Researcher: What is the target, and where does the binder sit?

Modeller: It is a bacterial protein of the MmcQ/YjbR DNA-binding family. A nanobody is modelled against a site formed by a helix, strands and loops. All structures and binding outcomes here are computed rather than measured.

Researcher: The target sequence is MATRKLSLATIRRTVSALPGVEEGTSYGTPAWRYKGKLLARLHQDGRSVVLKVGNETRDHLLQAGSDTFFITDHYVSYPMVLARVDRLSAVDLKKLLLRAIETTQR

The starting nanobody is QVQLQESGGGLVQAGGSLRLSCAASGNLSNVGMMGWYRQAPGKEREFVAGIYWDDYTYYADSVKGRFTISRDNAKNTVYLQMNSLKPEDTAVYYCAVNIVIDPRTGDYKPYWGQGTQVTVSS

Backbone model:
Amino acid sequence: MATRKLSLATIRRTVSALPGVEEGTSYGTPAWRYKGKLLARLHQDGRSVVLKVGNETRDHLLQAGSDTFFITDHYVSYPMVLARVDRLSAVDLKKLLLRAIETTQR
Amino acid sequence: QVQLQESGGGLVQAGGSLRLSCAASGNLSNVGMMGWYRQAPGKEREFVAGIYWDDYTYYADSVKGRFTISRDNAKNTVYLQMNSLKPEDTAVYYCAVNIVIDPRTGDYKPYWGQGTQVTVSS
Repeated sequence: MATRKLSLATIRRTVSALPGVEEGTSYGTPAWRYKGKLLARLHQDGRSVVLKVGNETRDHLLQAGSDTFFITDHYVSYPMVLARVDRLSAVDLKKLLLRAIETTQR
Repeated sequence: QVQLQESGGGLVQAGGSLRLSCAASGNLSNVGMMGWYRQAPGKEREFVAGIYWDDYTYYADSVKGRFTISRDNAKNTVYLQMNSLKPEDTAVYYCAVNIVIDPRTGDYKPYWGQGTQVTVSS
């Protein structure tokens, strides 16, 4: 409860607790889907989580100048942003994914 | 450079067990994750099990409850304990290691072993 540091186990717990989210794998990493569509996955670097937040939210997060969020060449054409696990809080992760779920329902 | 050598494969009857080992050598200063993949004749390589640097483990649905991945950091070795083996598990098993190049940019480099054959007869 009191830990500020986001662990991979805490990511699993946080994302799997969201309503309607199913855990699986994608490209050899843990992945979570909502209504069959990718919501989040752990990155192959073992240091990042990939979040399907949409282009507008991604651009906003990248423009904010935080060290937490970044993009790689691989993901430029996807509505996704990467977040450094050692910078991201479980509260922020939950807020971002709840917003992404609401957008997907539209 | 990183080199990976798998061992522990062989012929086993259905219902039996095998333990695969993957010994890693070279520049291992920044491992992100290690894993096992397999490839049966005429099929694409598929994910089996993975373990992250902090010992978080995860598995393909087809092996959950039967296979266990683990590692020994002192020996730079990752293991795959395979129980309740089925003929469908027959494949060449490959070890893979992802080395983090830059944790701030997500850059990593994968390395692969040469594989070890597992054959499960009915």

Numbering is sequential along each chain, not by an antibody scheme. What happens when the nanobody's methionine 33 goes to glutamine?

Modeller: Met33, in CDR1, rests against target Gln44. Predicted affinity is essentially unchanged. Gln33 hydrogen-bonds to the backbone of target Gly28 and Gln44, but losses in CDR3 may offset this. The starting design remains the current lead.

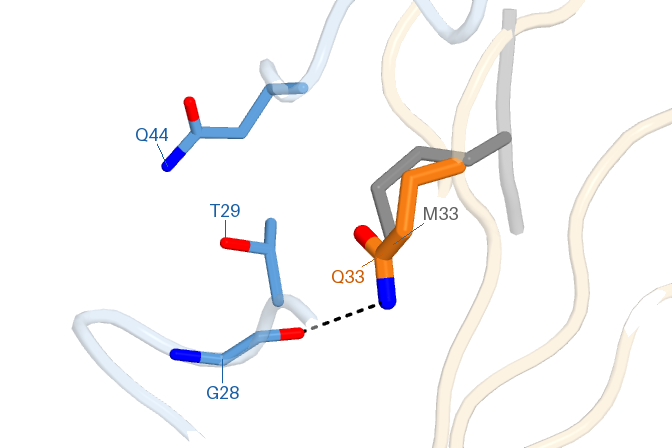
Methionine 33 to glutamine near target Gly28 and Gln44, with old side chains gray, new ones orange and target residues blue. In every panel, a dashed line is a polar contact in that particular model; the text goes by what most predictions agree on, which may be fewer bonds.

Researcher: What about tyrosine 56 to aspartate with threonine 105 to aspartate?

Modeller: Tyr56, in CDR2, covers target Leu8, Ala9, Arg12, Pro30 and Leu42 and hydrogen-bonds to Arg12. Thr105, in CDR3, grazes target Phe70 and Thr72. The pair is predicted to diminish binding sharply, and no reliable pose emerges. Both put charge beside nonpolar groups, a plausible cost.

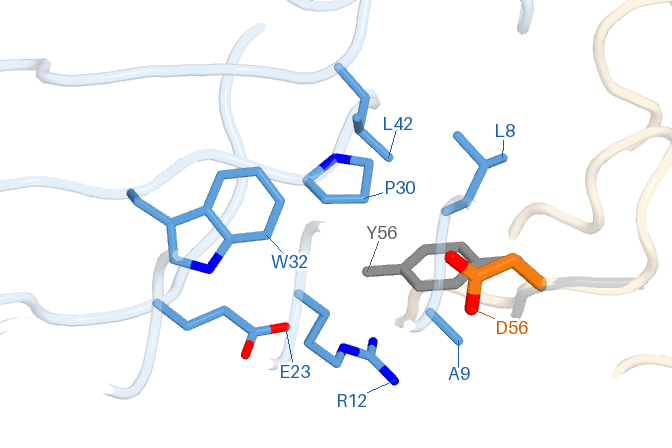
Tyrosine 56 to aspartate, overlaid on the earlier pose, near target Leu8, Arg12 and Pro30.

Researcher: Next come methionine 34 to glutamate, tyrosine 56 to phenylalanine, tyrosine 58 to phenylalanine and glycine 106 to alanine.

Modeller: Met34 has no steady contact, and Tyr56 covers the Leu8 patch. Tyr58 lies on target Gly28, Thr29 and Pro30, hydrogen-bonding to the Gly28 backbone. Gly106 skims target His43, Asp45 and Phe70. Predicted affinity rises, making this the current lead. Both phenylalanines keep most of the packing without the hydrogen bonds, Ala106 meets target His43 and Phe70, and Glu34 makes no steady contact. Nonpolar packing may explain the gain, but no single mutation can be credited.

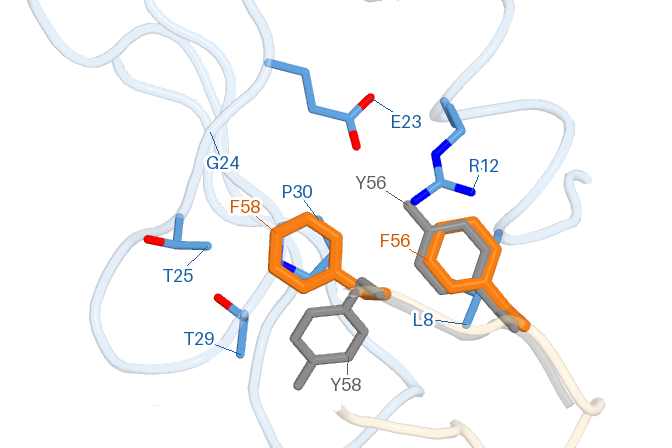
Tyrosines 56 and 58 to phenylalanine beside target Leu8, Arg12, Thr29 and Pro30.

Researcher: And phenylalanine 56 to aspartate with asparagine 98 to tyrosine?

Modeller: Phe56 covers the Leu8 patch, while Asn98 hydrogen-bonds to the backbone of target Gln44. This mutant is predicted to diminish binding. Tyr98 packs against Gln44, and Asp56 forms a salt bridge with target Arg12 but leaves the rest of the patch. The charge pair probably cannot replace the ring.

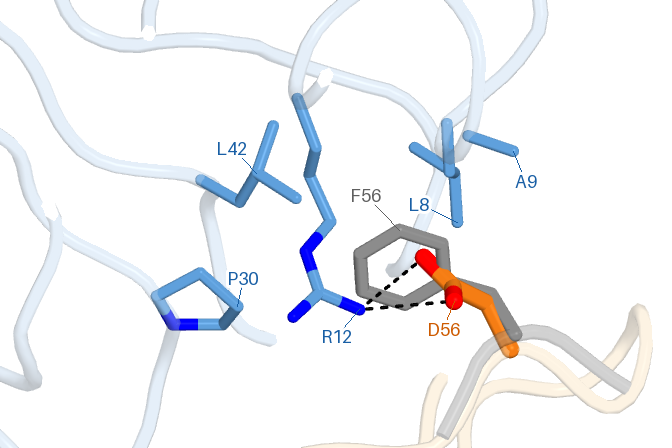
Phenylalanine 56 to aspartate near target Leu8, Arg12 and Leu42.

Researcher: How about glycine 32 to arginine, threonine 57 to serine, tyrosine 59 to arginine and tyrosine 108 to phenylalanine?

Modeller: Gly32 brushes target residues 45 to 47, Thr57 makes a backbone hydrogen bond to target Arg12, and Tyr59 grazes target Thr25. Tyr108 lies along target His43, Gln44 and Asp45. Predicted affinity falls steeply. Positions 57 and 59 keep their contacts, while Phe108 loses Asp45. Arg32 reaches Asp45 but sits near target Arg47, so repulsion may contribute.

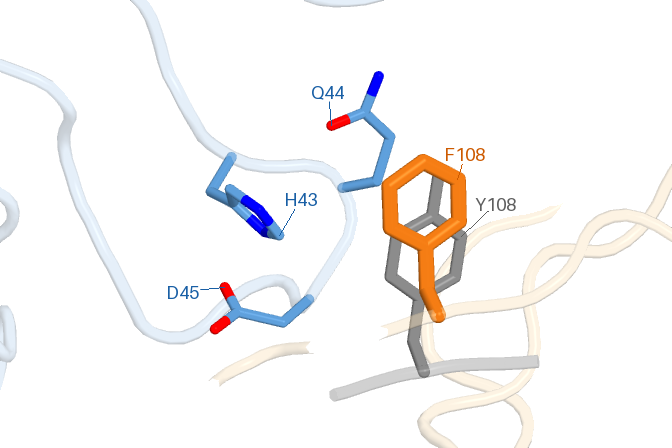
Tyrosine 108 to phenylalanine beside target His43, Gln44 and Asp45.

Researcher: What does methionine 33 to glutamine do in the current lead?

Modeller: Here Met33 only skims target Gly28, Thr29 and Gln44. The mutation is predicted to boost binding and is carried forward. Gln33 hydrogen-bonds to the Gly28 backbone, although Asn98 loses its bond to Gln44. With methionine now contributing little, the amide may be a net gain, so context seems to matter.

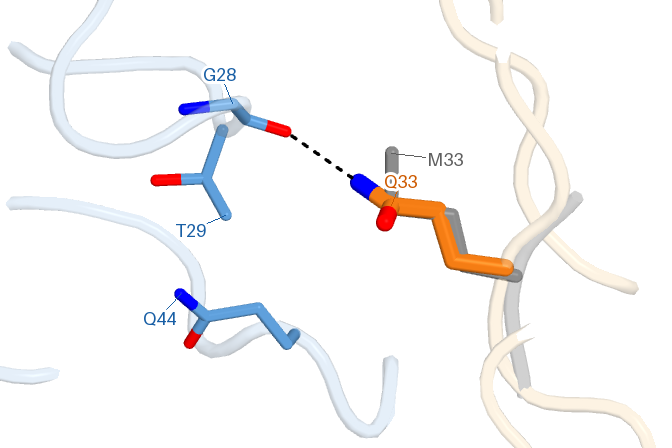
Methionine 33 to glutamine near target Gly28, Thr29 and Gln44.

Researcher: Then isoleucine 101 to threonine with proline 103 to threonine?

Modeller: Ile101 has no steady contact, and Pro103 leans on target Arg47. Predicted affinity holds about level. Thr101 makes no lasting contact either. Thr103 gains a backbone hydrogen bond to target Arg84, perhaps balanced by lost packing on Arg47.

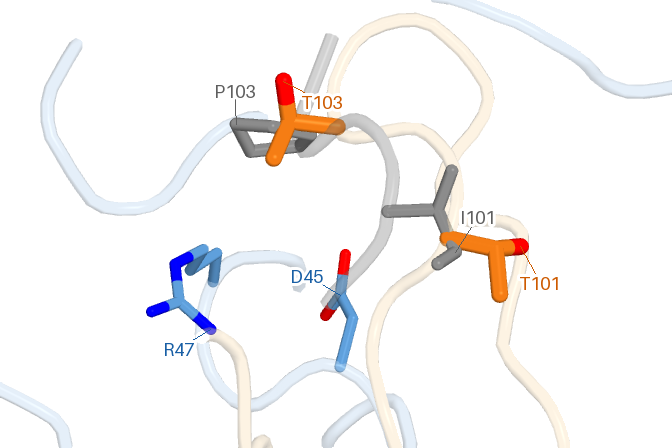
Proline 103 and isoleucine 101 to threonine, with target Asp45 and Arg47.

Researcher: And threonine 105 to alanine?

Modeller: Thr105 grazes target Phe70 and Thr72. Little changes in predicted binding. Alanine is just as marginal there, suggesting the hydroxyl adds little.

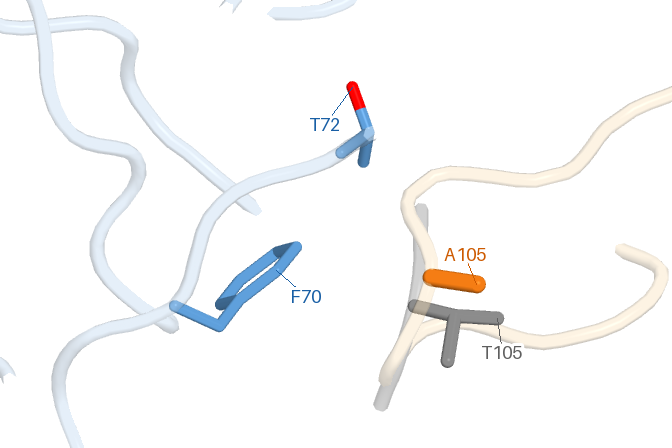
Threonine 105 to alanine near target Phe70 and Thr72.

Researcher: What about proline 103 to threonine alone?

Modeller: Pro103 rests on target Arg47. Predicted affinity stays much the same. Thr103 keeps that contact and adds the backbone bond to target Arg84, which seems worth little by itself.

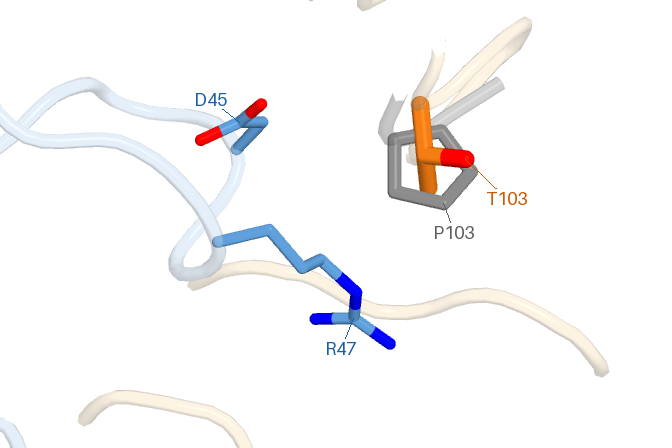
Proline 103 to threonine beside target Asp45 and Arg47.

Researcher: How does tryptophan 53 to asparagine fare?

Modeller: Trp53 packs against target Gly46 and Arg47 and hydrogen-bonds to the Gly46 backbone. The mutation leaves predicted binding about even. Asn53 merely brushes target Leu8, but new contacts from Gln33 and Asn98 to target Gln44 may compensate. The current lead keeps tryptophan.

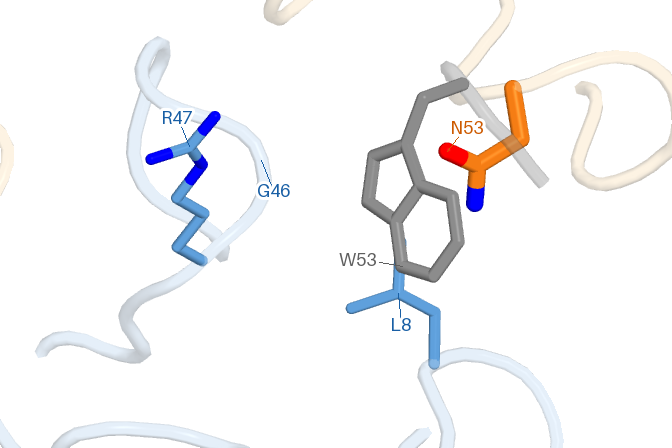
Tryptophan 53 to asparagine near target Leu8, Gly46 and Arg47.

Researcher: And tyrosine 59 to histidine?

Modeller: Tyr59 hardly reaches target Thr25. No real shift in affinity is predicted. Histidine is equally peripheral, which probably explains the tolerance.

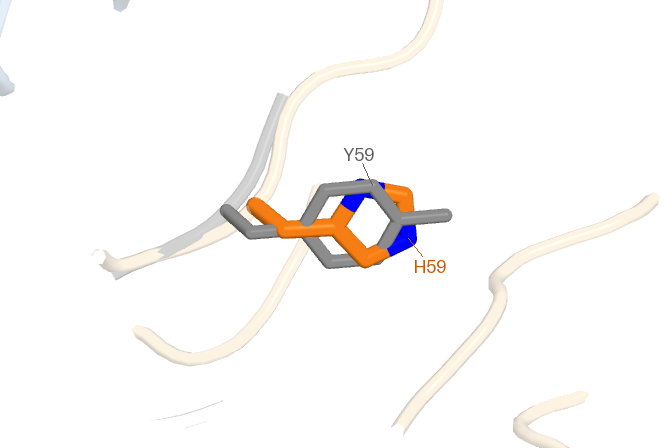
Tyrosine 59 to histidine, with no target residue close enough to draw.

Researcher: What of asparagine 98 to phenylalanine with proline 103 to threonine?

Modeller: Asn98 now only grazes target Gln44, and Pro103 rests on target Arg47. Together the mutations are predicted to boost binding, and this becomes the current lead. Phe98 and Tyr52 now pack against Gln44, and Thr103 makes its backbone bond to target Arg84. Since Thr103 alone is neutral, the ring probably helps, perhaps jointly with it. The earlier Tyr98 came with Asp56, which may have masked any benefit.

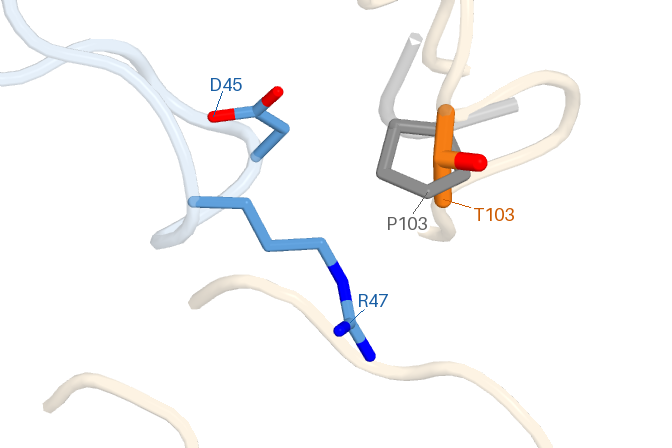
Proline 103 to threonine, with target Asp45 and Arg47.

Researcher: Next are glycine 32 to asparagine, glutamine 33 to isoleucine, phenylalanine 56 to tyrosine and alanine 106 to glycine.

Modeller: Gly32 skims target residues 44 to 46, Gln33 bonds to target Gly28, Phe56 covers the Leu8 patch, and Ala106 touches target Phe70. Predicted affinity falls a long way, with no dependable pose. Tyr56 and Gly106 both occur in the starting design, so suspicion leans toward crowding at 32 or the missing amide at 33.

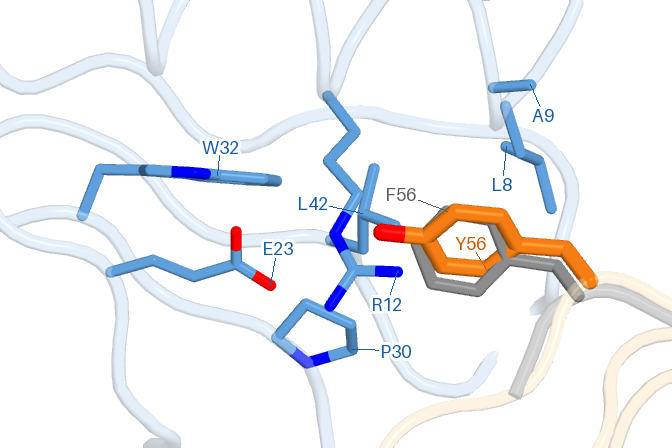
Phenylalanine 56 to tyrosine near target Leu8, Arg12 and Pro30.

Researcher: And tyrosine 52 to glutamine with aspartate 54 to leucine?

Modeller: Tyr52 contacts target Leu8, Pro30, Leu42, Gln44 and Gly46 and hydrogen-bonds to the His43 backbone. Asp54 touches Leu8. This pair is predicted to diminish binding greatly. Gln52 keeps the hydrogen bond but loses Pro30, Leu42 and Gln44, and Leu54 finds no steady contact. The bond probably needs the ring's packing alongside it.

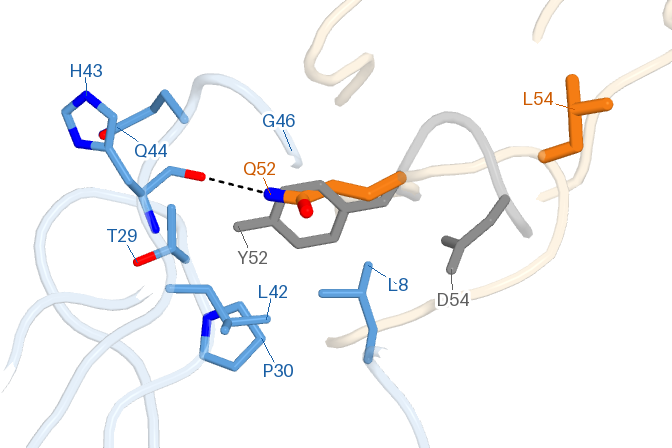
Tyrosine 52 to glutamine and aspartate 54 to leucine near target Leu8, Pro30, Leu42 and His43.

Researcher: What about asparagine 30 to leucine, phenylalanine 58 to leucine, tyrosine 59 to serine and tyrosine 108 to histidine?

Modeller: Asn30 grazes target Arg47, and Tyr59 target Thr25. Phe58 covers target Gly28, Thr29 and Pro30, while Tyr108 lies on target His43 and Gln44. A large fall in affinity is predicted. Leu58 loses Gly28, but Leu30 packs on Arg47, and Ser59 and His108 keep the old contacts. These small differences do not explain the drop.

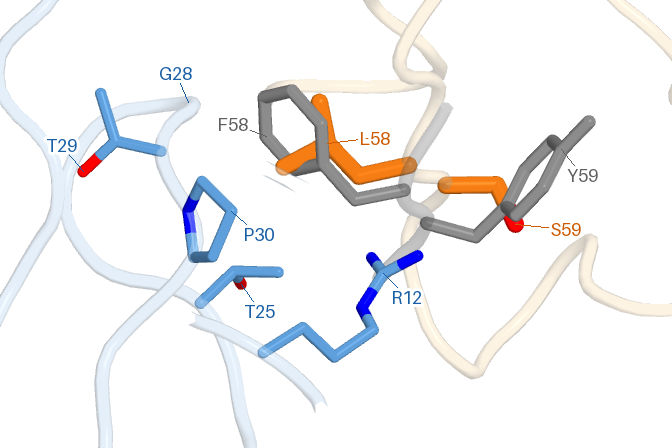
Phenylalanine 58 to leucine and tyrosine 59 to serine near target Thr25, Gly28 and Pro30.

Researcher: And tyrosine 52 to leucine, aspartate 54 to asparagine, valine 100 to proline and tyrosine 108 to aspartate?

Modeller: Tyr52 spans the site from target Leu8 to Gly46, and Asp54 touches Leu8. Val100 meets target Asp45, and Tyr108 target His43 and Gln44. Predicted affinity falls drastically, and no trustworthy pose remains. Removing two interface rings is a plausible cause, though proline could also distort CDR3.

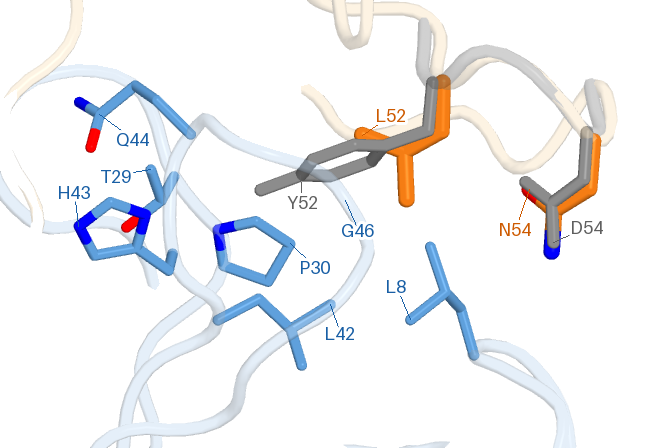
Tyrosine 52 to leucine and aspartate 54 to asparagine, overlaid on the earlier pose, near target Leu8, Leu42 and His43.

Researcher: Which design comes out best overall?

Modeller: The one carrying Gln33, Glu34, Phe56, Phe58, Phe98, Thr103 and Ala106. Its predicted affinity is far above the start's, and its modelled interface is confident.

Its sequence is QVQLQESGGGLVQAGGSLRLSCAASGNLSNVGQEGWYRQAPGKEREFVAGIYWDDFTFYADSVKGRFTISRDNAKNTVYLQMNSLKPEDTAVYYCAVFIVIDTRTADYKPYWGQGTQVTVSS

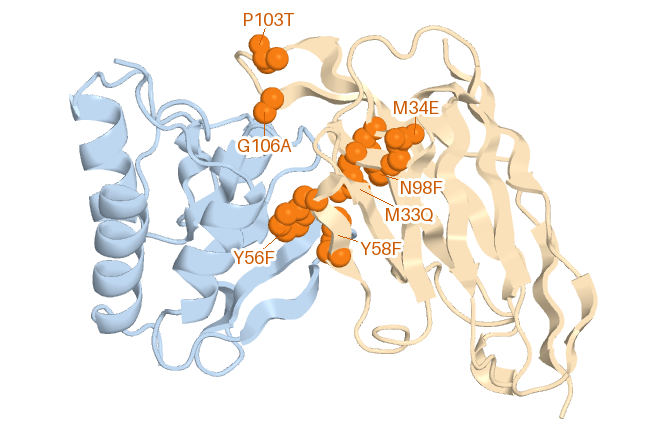
The final complex, with the target pale blue, the nanobody pale orange and changed side chains as orange spheres.

Researcher: So what does this target want from a binder?

Modeller: The predictions favor aromatic rings at nanobody positions 52, 56 and 58, over the target's Leu8, Pro30 and Leu42 surface. Tyrosine at 52 also bonds to the target's His43 backbone, while phenylalanine serves at the other two. They favor glutamine at 33 for the target's Gly28 backbone, and Phe98 and Tyr108 against target Gln44. Positions 53, 59 and 105 each tolerate the smaller side chain tried alone. The predictions disfavor aspartate at 56, losing the ring at 52 and enlarging Gly32, although each of those warnings comes from mutants with several changes.